# Reading the interface of a minibinder for DecR

The target is DecR, a DNA-binding transcriptional activator. Its binding site combines an exposed β-strand edge, a neighbouring helix and nearby loops. A 90-residue minibinder pairs its fourth strand with that edge, flanked by its first strand and second helix.

Target sequence: MAVMEKIFLPEGRMPDKIDLKLLAMLQQDCTTSLQVLADAVNLTTTPCWKRLKKLEEDGIIRGRVALLDNEKLGLSLTAFMFVKTTQHSKAWYQEFVSVVQSMPEVMGFYRMAGEYDYLLRIQVADMKSYDAFYKRLVNGVTGLIDVTSSFAMEEIKYTTALPVGP

Starting binder: GTWTRSVSPDFDPENQNLRVEIRSVNIDGRSPEERIRAYREAIAELRRRIAELRRIKGDPRIEEFARQLIDLLHDWIEEARAEAAAEAAR

Backbone model:
């Protein structure tokens, strides 16, 4: 009798169609029971649970969180701040990133390929809160030369759901 | 350098889109007096756009944004006045 060789998939392998279905369901409602998930993919609960555990261990599922309504919480102003800097050193970059990551108003922080060097997505209550944040930014970091802000008048679509369908 | 802030409001009535960009540059730039004039011009433009929005029964979110921006521009005028007074005292 030949011993079946254990085939180890590479760490971080791509999810298969079953995994993608589970992920799609969880992105719609992460409180969906294991039984409902298993039924949806034609598995019993044990193999379904093993798939979910693997997705978590591999970091594909990063966590489960509540989604909040920013308008009902009085955080009604979304700003996009484009930043230019004269600084290109690694030391400056590390300091800049550390400062911005500590600011709770920052919902997104991107290094750009274009005219501006960075983009920040900011969620605040109003224009005065935006201005207070702006002052903290430009006073907390050296070497910034241009901060240009645009404002969302309407949030037509915003979702955390990745397009991972089968 | 000195941070110079500017606001360029532009209103598109067909799409009810108020285009506003706040640009802040860290360069030797306009005097406090020049900045005050620019802020007053922006306030006047925003007031005209609010009147137009009311006439056409436009989007109240745009009107509220414009009112908040006017309040902020008034704060910036007072900051520039304080800067001018400090410079004159030298």
């Amino acid at each position: 009798m030949a011993v079946m060789e254990k085939i180890f998939l590479p760490e971080g392998r791509m999810p298969d169609k079953i995994d993608l279905k589970l992920l799609a369901m969880l992105q719609q409602d992460c409180t969906t029971s294991l039984q409902v998930l298993a039924d949806a993919v034609n598995l019993t609960t044990t193999p379904c649970w093993k798939r979910l555990k693997k997705l978590e261990e591999d970091g594909i599922i990063r966590g489960r969180v509540a989604l909040l309504d920013n308008e009902k919480l009085g955080l009604s102003l979304t700003a996009f701040m484009f930043v230019k800097t004269t600084q290109h050193s690694k030391a400056w970059y590390q300091e800049f990133v550390s400062v911005v990551q500590s600011m709770p108003e920052v919902m997104g922080f991107y290094r750009m390929a274009g005219e501006y060097d960075y983009l920040l997505r900011i969620q605040v209550a109003d224009m005065k809160s935006y201005d207070a944040f702006y002052k903290r930014l430009v006073n907390g970091v050296t070497g910034l030369i241009d901060v240009t802000s645009s404002f969302a008048m309407e949030e037509i679509k915003y979702t955390t759901a990745l397009p991972v369908g089968p | 350098g000195t941070w110079t802030r500017s606001v360029s409001p532009d209103f598109d009535p067909e799409n009810q889109n108020l285009r506003v960009e706040i640009r802040s540059v860290n360069i030797d730039g306009r005097s406090p007096e020049e900045r005050i004039r620019a802020y007053r011009e922006a306030i006047a433009e925003l007031r005209r756009r609010i009147a137009e929005l009311r006439r056409i029964k436009g989007d109240p979110r745009i009107e509220e944004f414009a009112r908040q921006l006017i309040d902020l521009l008034h704060d910036w005028i007072e900051e520039a006045r304080a800067e001018a007074a400090a410079e004159a005292a030298r």

All structures and effects described here come from computation, not experiment. Each design is ranked against its parent, the best binder so far.

## The paired strand and its neighbours

The first design carries N26L. Binder N26, on strand 4, hydrogen-bonds to the backbone of target L144, and both packs against target I145 and pairs with its backbone. Bearing this substitution, the binder is predicted to bind more strongly, and it becomes the parent. L26 keeps only the backbone pairing, so the contacts do not explain the gain. Leucine may simply suit a strand better than asparagine does.

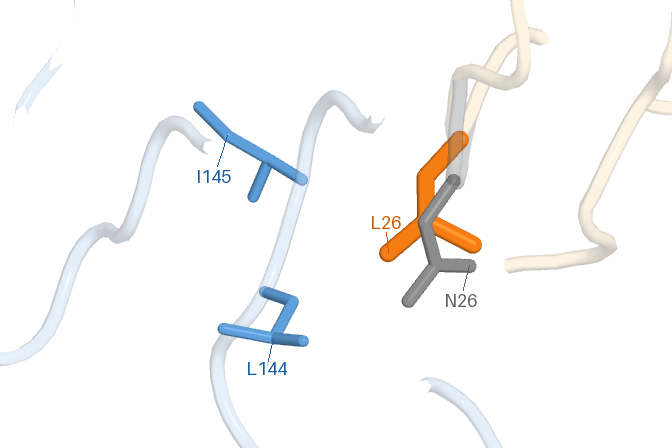
N26L beside target L144 and I145, with the old side chain gray, the new one orange and target residues blue. In every panel, a dashed line is a polar contact in that particular model; the text goes by what most predictions agree on, which may be fewer bonds.

In E21H/F65R, binder loop residue E21 starts against target T148, and F65, on helix 2, against target M127, F151 and M153. This binder is predicted to bind more weakly than the parent and is set aside. H21 hydrogen-bonds to target S150. R65 touches target L77 and M127 and bonds to the A152 backbone, but leaves F151 and M153. Putting a charge on that hydrophobic patch is a plausible cost, though H21 may contribute.

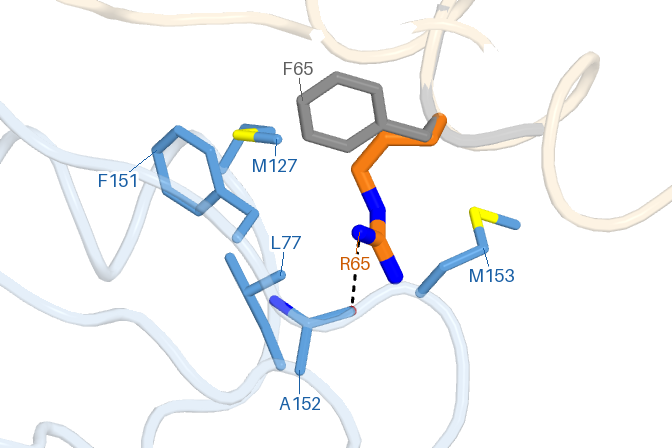
F65R with target L77, M127, F151, A152 and M153.

I22Q/L26P alters two strand 4 residues. Binder I22 packs against target Y130 and F151 and pairs with the S149 backbone, while binder L26 pairs with target I145. Relative to the parent, these substitutions greatly weaken the modelled association. Q22 loses target Y130, P26 touches target I145 without the hydrogen bond, and binder W3 loses target I145 and D146. Proline has no backbone NH to donate and glutamine brings a polar group to an aromatic surface, so either could hurt.

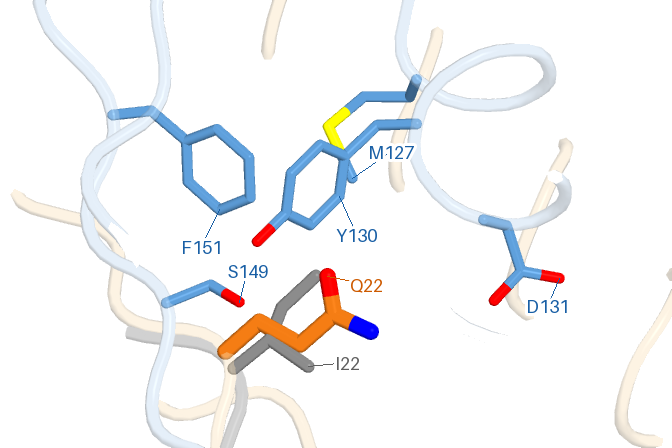
I22Q with target M127, Y130, D131, S149 and F151.

V25M/W76F changes binder V25, which lies on strand 4 against target D146, and W76, which hydrogen-bonds from helix 2 to target D131. Predicted affinity goes up, and both substitutions are carried forward. M25 only grazes target I145 and D146, F76 hardly reaches target D131, and binder L72 loses target M127. These thinner contacts leave the improvement unexplained.

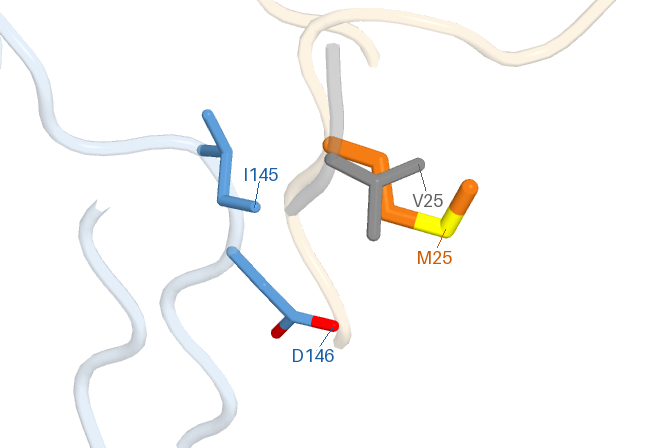
V25M beside target I145 and D146.

## The strand centre and the second helix

Next comes I22N/R23K/R61H. Binder I22 meets target S149 and F151, its neighbour R23 forms a salt bridge with target D146 near the like-charged target K84, and R61 on helix 2 bridges to target E154. Computationally, this binder compares very unfavorably with the parent. It cannot be placed reliably on the target, so its contacts are unknown. Removing a hydrophobic side chain while altering two salt bridges may be more than the interface tolerates.

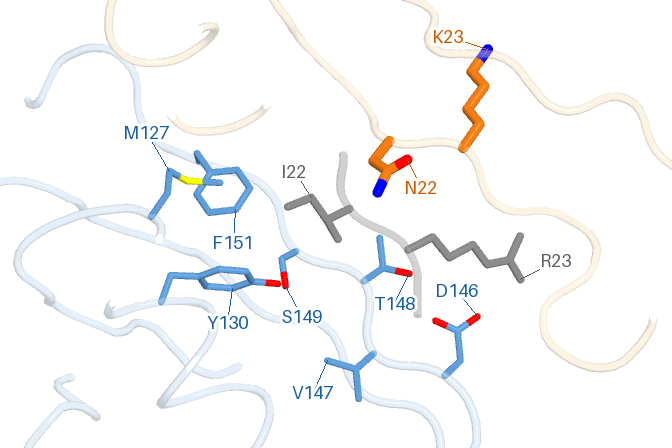
I22N and R23K, laid onto the parent's pose, with target M127, Y130, D146, V147, T148, S149 and F151.

S24L/F76L/E79D spans strand 4 and helix 2. Binder S24 nestles against target Y134 and V147, hydrogen-bonding to the former and pairing backbones with the latter. Binder F76 brushes target D131, and E79 bridges to target K135 near D131. With these substitutions, the binder is expected to bind far less strongly. No dependable bound arrangement emerges. Leucine may crowd the space that serine fills, but the helix changes could also matter.

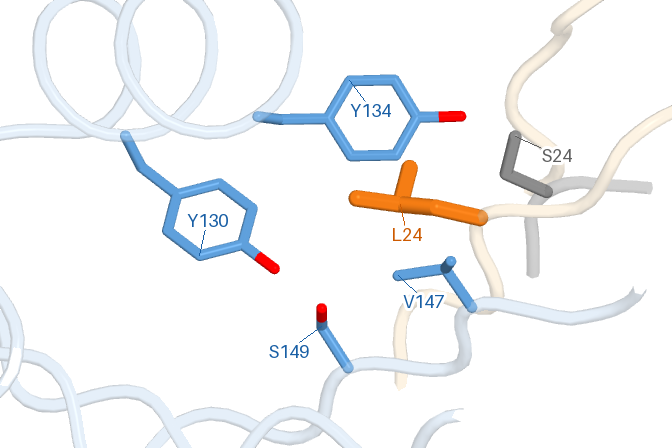
S24L with target Y130, Y134, V147 and S149.

I62W/L72Y/F76L lies entirely in helix 2. Binder I62 skims target M153, L72 rests on target D131, and F76 just reaches that same aspartate. This design is predicted to bind much more weakly than the parent. W62 now packs against target M153, Y72 against target M127 and D131, and binder L69 against M127, while L76 makes no lasting contact. Added contact is no guarantee of improvement: the larger rings, or the loss of F76, may disturb how the helix sits.

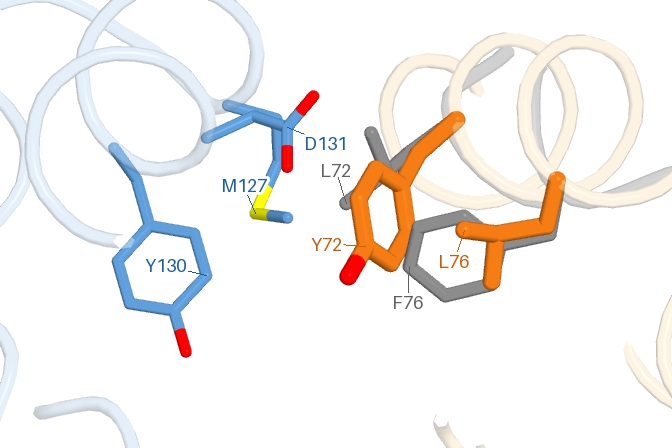
L72Y and F76L with target M127, Y130 and D131.

## The first strand and the approach to strand 4

In W3L/D10S/I70V, only one position starts in steady contact with the target. Binder W3, on strand 1, covers target V138, L144, I145, D146 and V147; D10 lies on strand 2 and I70 on helix 2. Together, the substitutions strengthen the predicted association, and this design becomes the parent. L3 retains target V138, L144 and I145, while S10 and V70 stay off the interface. Binder R23 also no longer sits near target K84. Leucine seems sufficient for this hydrophobic patch, though no single substitution can take the credit.

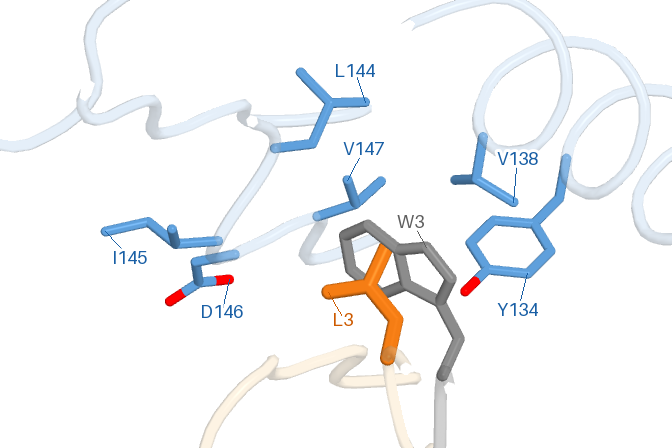
W3L with target Y134, V138, L144, I145, D146 and V147.

E21L/E34Q removes two binder charges: E21 lies against target T148, and E34, on helix 1, has no stable target partner. Predicted affinity goes down sharply. L21 touches target T148 and S150, and Q34 remains apart, so the contacts offer no clear cause. The lost negative charge might matter to the binder's fold or to longer-range attraction.

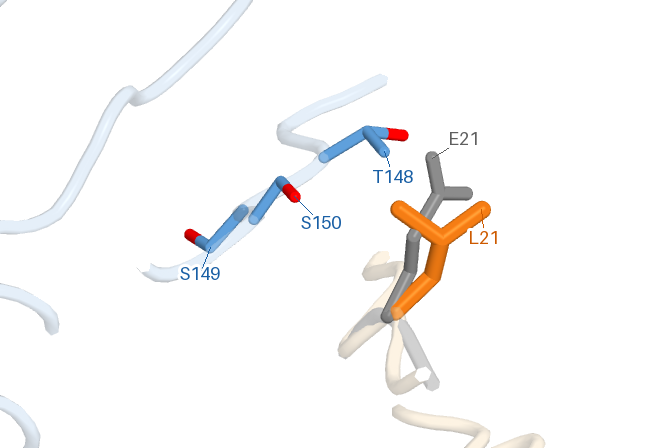
E21L beside target T148, S149 and S150.

I22F/S24N/I77V changes binder I22, which meets target S149 and F151, and S24, which meets target Y134 and V147, along with I77, off the interface on helix 2. In the computation, this binder fares far worse than the parent. F22 adds target M127 and Y130, and N24 keeps its hydrogen bonds but stops packing on target V147. Helix 2 gains some contact, yet binder L3 loses target L144 and I145, and binder R5 loses target Y134. Extra bulk on strand 4 may lever strand 1 away.

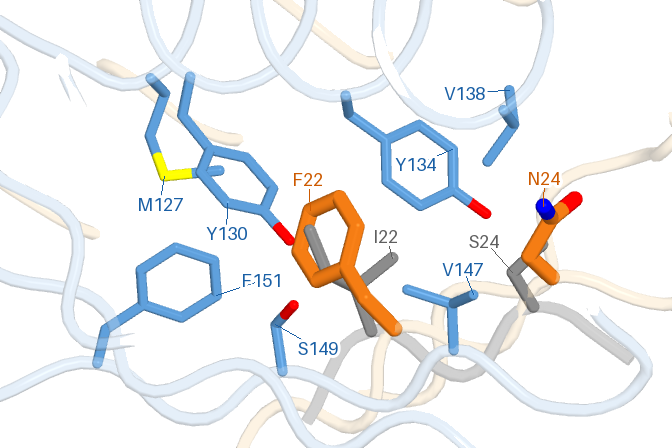
I22F and S24N with target M127, Y130, Y134, V138, V147, S149 and F151.

E21W/F76Y replaces binder E21, next to target T148, and F76, in glancing contact with target D131. Bearing these substitutions, the binder is predicted to bind much less strongly. W21 spreads over target F82, T148, S149 and S150, and Y76 packs against and hydrogen-bonds to target D131. However, binder R23 loses its salt bridge to target D146. That loss, or the cost of shielding D131 from water, could outweigh the new contacts.

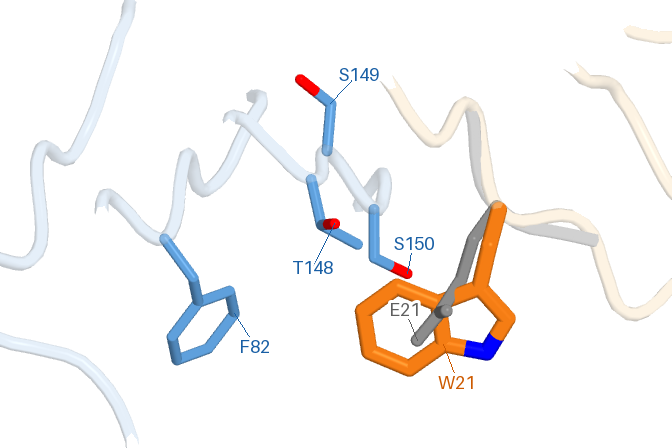
E21W with target F82, T148, S149 and S150.

## Side chains along the strand edge

M25V restores the starting residue where binder M25 lightly touches target I145 and D146. This binder is expected to bind about as strongly as the parent, which stays in place. V25 packs against target D146 with no evident benefit. This suggests that the earlier V25M/W76F gain owes more to W76F, although the surrounding sequence now differs.

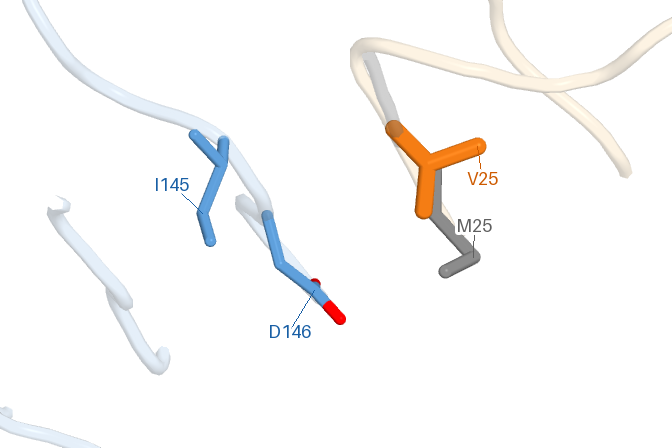
M25V beside target I145 and D146.

M25V/I27D/R49I combines that substitution with changes at binder I27, in the loop after strand 4, and R49, on helix 1, neither of which holds a target contact. Relative to the parent, the trio strengthens the modelled association and is carried forward. V25 only skims target I145 and D146, and D27 and I49 stay clear. Since M25V alone is neutral, the gain probably involves D27, I49 or both, perhaps through the binder's own fold or charge.

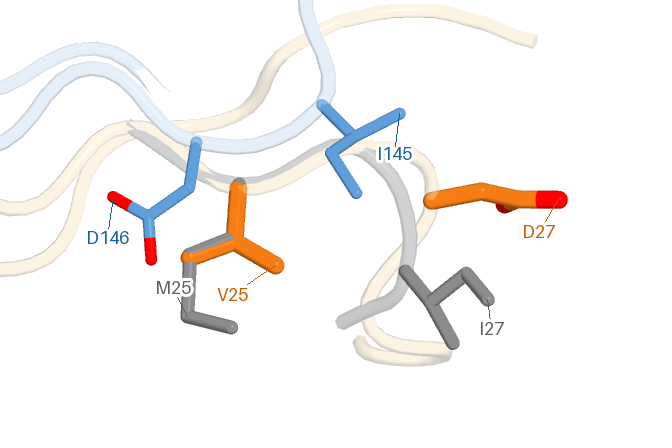
M25V and I27D with target I145 and D146.

I22Q now appears alone, at the binder position that packs against target F151 and pairs with target S149. Predicted affinity falls steeply. Q22 keeps both contacts and binder L72 regains target M127, so the likely cost is chemical: a polar amide gives up water to lie against a hydrophobic surface. Shape probably matters too, since the design containing F22 also ranks poorly.

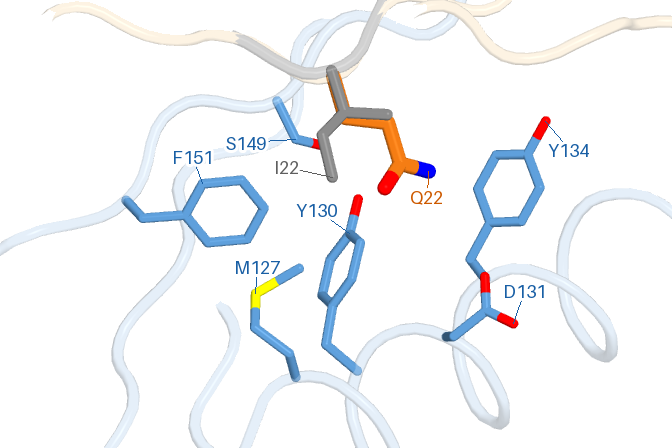
I22Q with target M127, Y130, D131, Y134, S149 and F151.

In N17D/L26K, binder N17, on strand 3, starts just within reach of target M153, while L26 both pairs with and, in this parent, packs against target I145. Computationally, this design binds comparably to the parent, which is retained. D17 has no steady contact, and K26 keeps both interactions. Lysine's long aliphatic stem can plausibly stand in for leucine here.

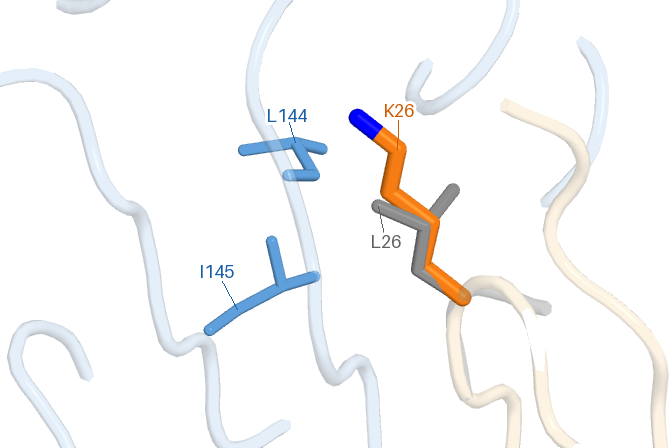
L26K beside target L144 and I145.

## Around the target helix

R5K/R23K/E79Q alters three salt bridges: binder R5, on strand 1, to target D131, binder R23 to target D146, and binder E79 to target K135. Bearing these substitutions, the binder is predicted to bind less strongly. K5 keeps its bridge and its packing on target Y134, but K23 retains only packing on target T148, and Q79 scarcely meets target D131 and K135. The missing charge pairs are a likely cause, though their separate costs are unknown.

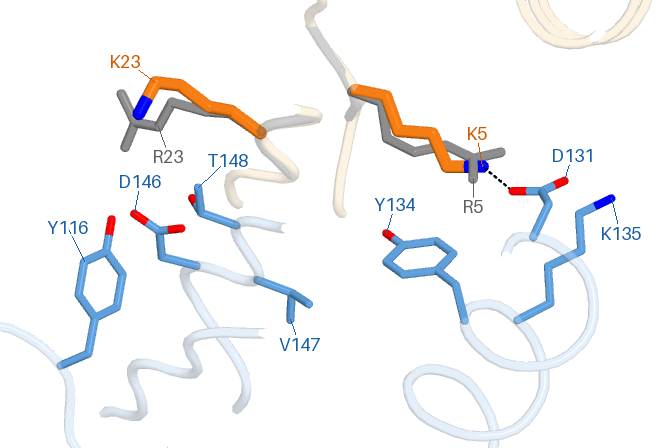
R5K and R23K with target Y116, D131, Y134, K135, D146, V147 and T148.

L3K/S24F/F65I changes binder L3, on target V138, L144 and I145; binder S24, against target Y134 and V147; and binder F65, on target L77, M127, F151 and M153. This design is predicted to bind far more weakly than the parent, and its position on the target is too uncertain to read contacts from. A charge on one hydrophobic patch, a smaller side chain on the other and a ring in place of serine could each contribute.

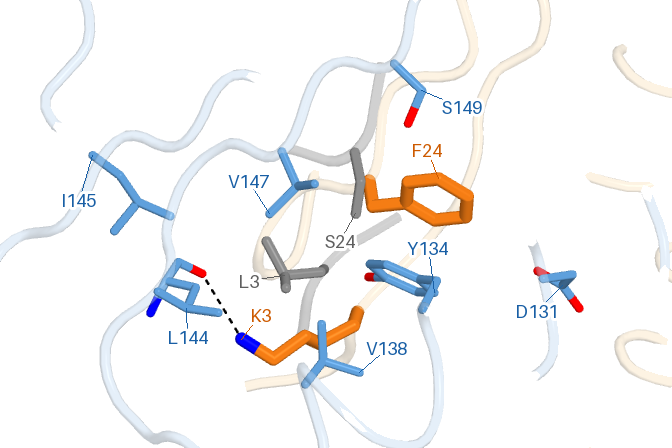
S24F and L3K with target D131, Y134, V138, L144, I145, V147 and S149.

## The whole interface

The best design overall is the one produced by M25V/I27D/R49I. It differs from the start by W3L/D10S/N26L/I27D/R49I/I70V/W76F, ranks far above it in predicted binding, and has a confidently modelled interface.

Final binder: GTLTRSVSPSFDPENQNLRVEIRSVLDDGRSPEERIRAYREAIAELRRIIAELRRIKGDPRIEEFARQLVDLLHDFIEEARAEAAAEAAR

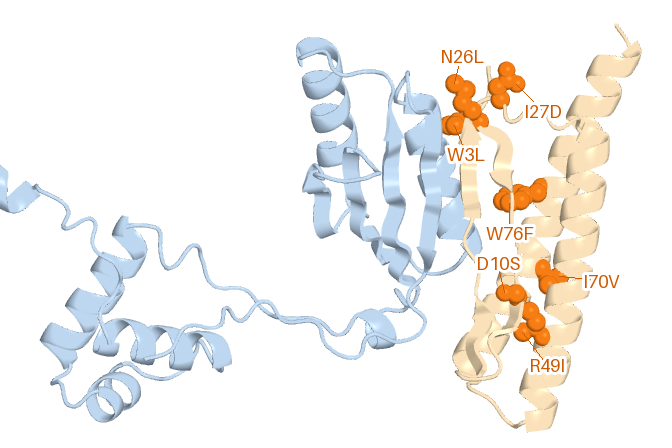
The final complex, with the target pale blue, the binder pale orange and side chains that differ from the start as orange spheres.

The predictions favor a binder strand whose positions 22, 24 and 26 pair with the backbones of target S149, V147 and I145. They prefer isoleucine at 22, against target F151, and a small serine at 24, hydrogen-bonded to target Y134. Position 25 accepts valine or methionine, and 26 leucine or lysine. On the flanks, they favor hydrophobic cover from binder L3 over target V138, L144 and I145, and from binder F65 over target L77, M127, F151 and M153, with phenylalanine also preferred at binder position 76. The favored design keeps E21 and the salt bridges from binder R5, R23, R61 and E79 to target D131, D146, E154 and K135, respectively.

The clearest substitution to avoid is glutamine at binder position 22. With less certainty, because these changes come in combinations, the predictions also disfavor asparagine or phenylalanine at 22, larger residues at 24, proline at 26, positive charge at 3 or 65, bulky rings at 62 and 72, replacing E21, and breaking the salt bridges.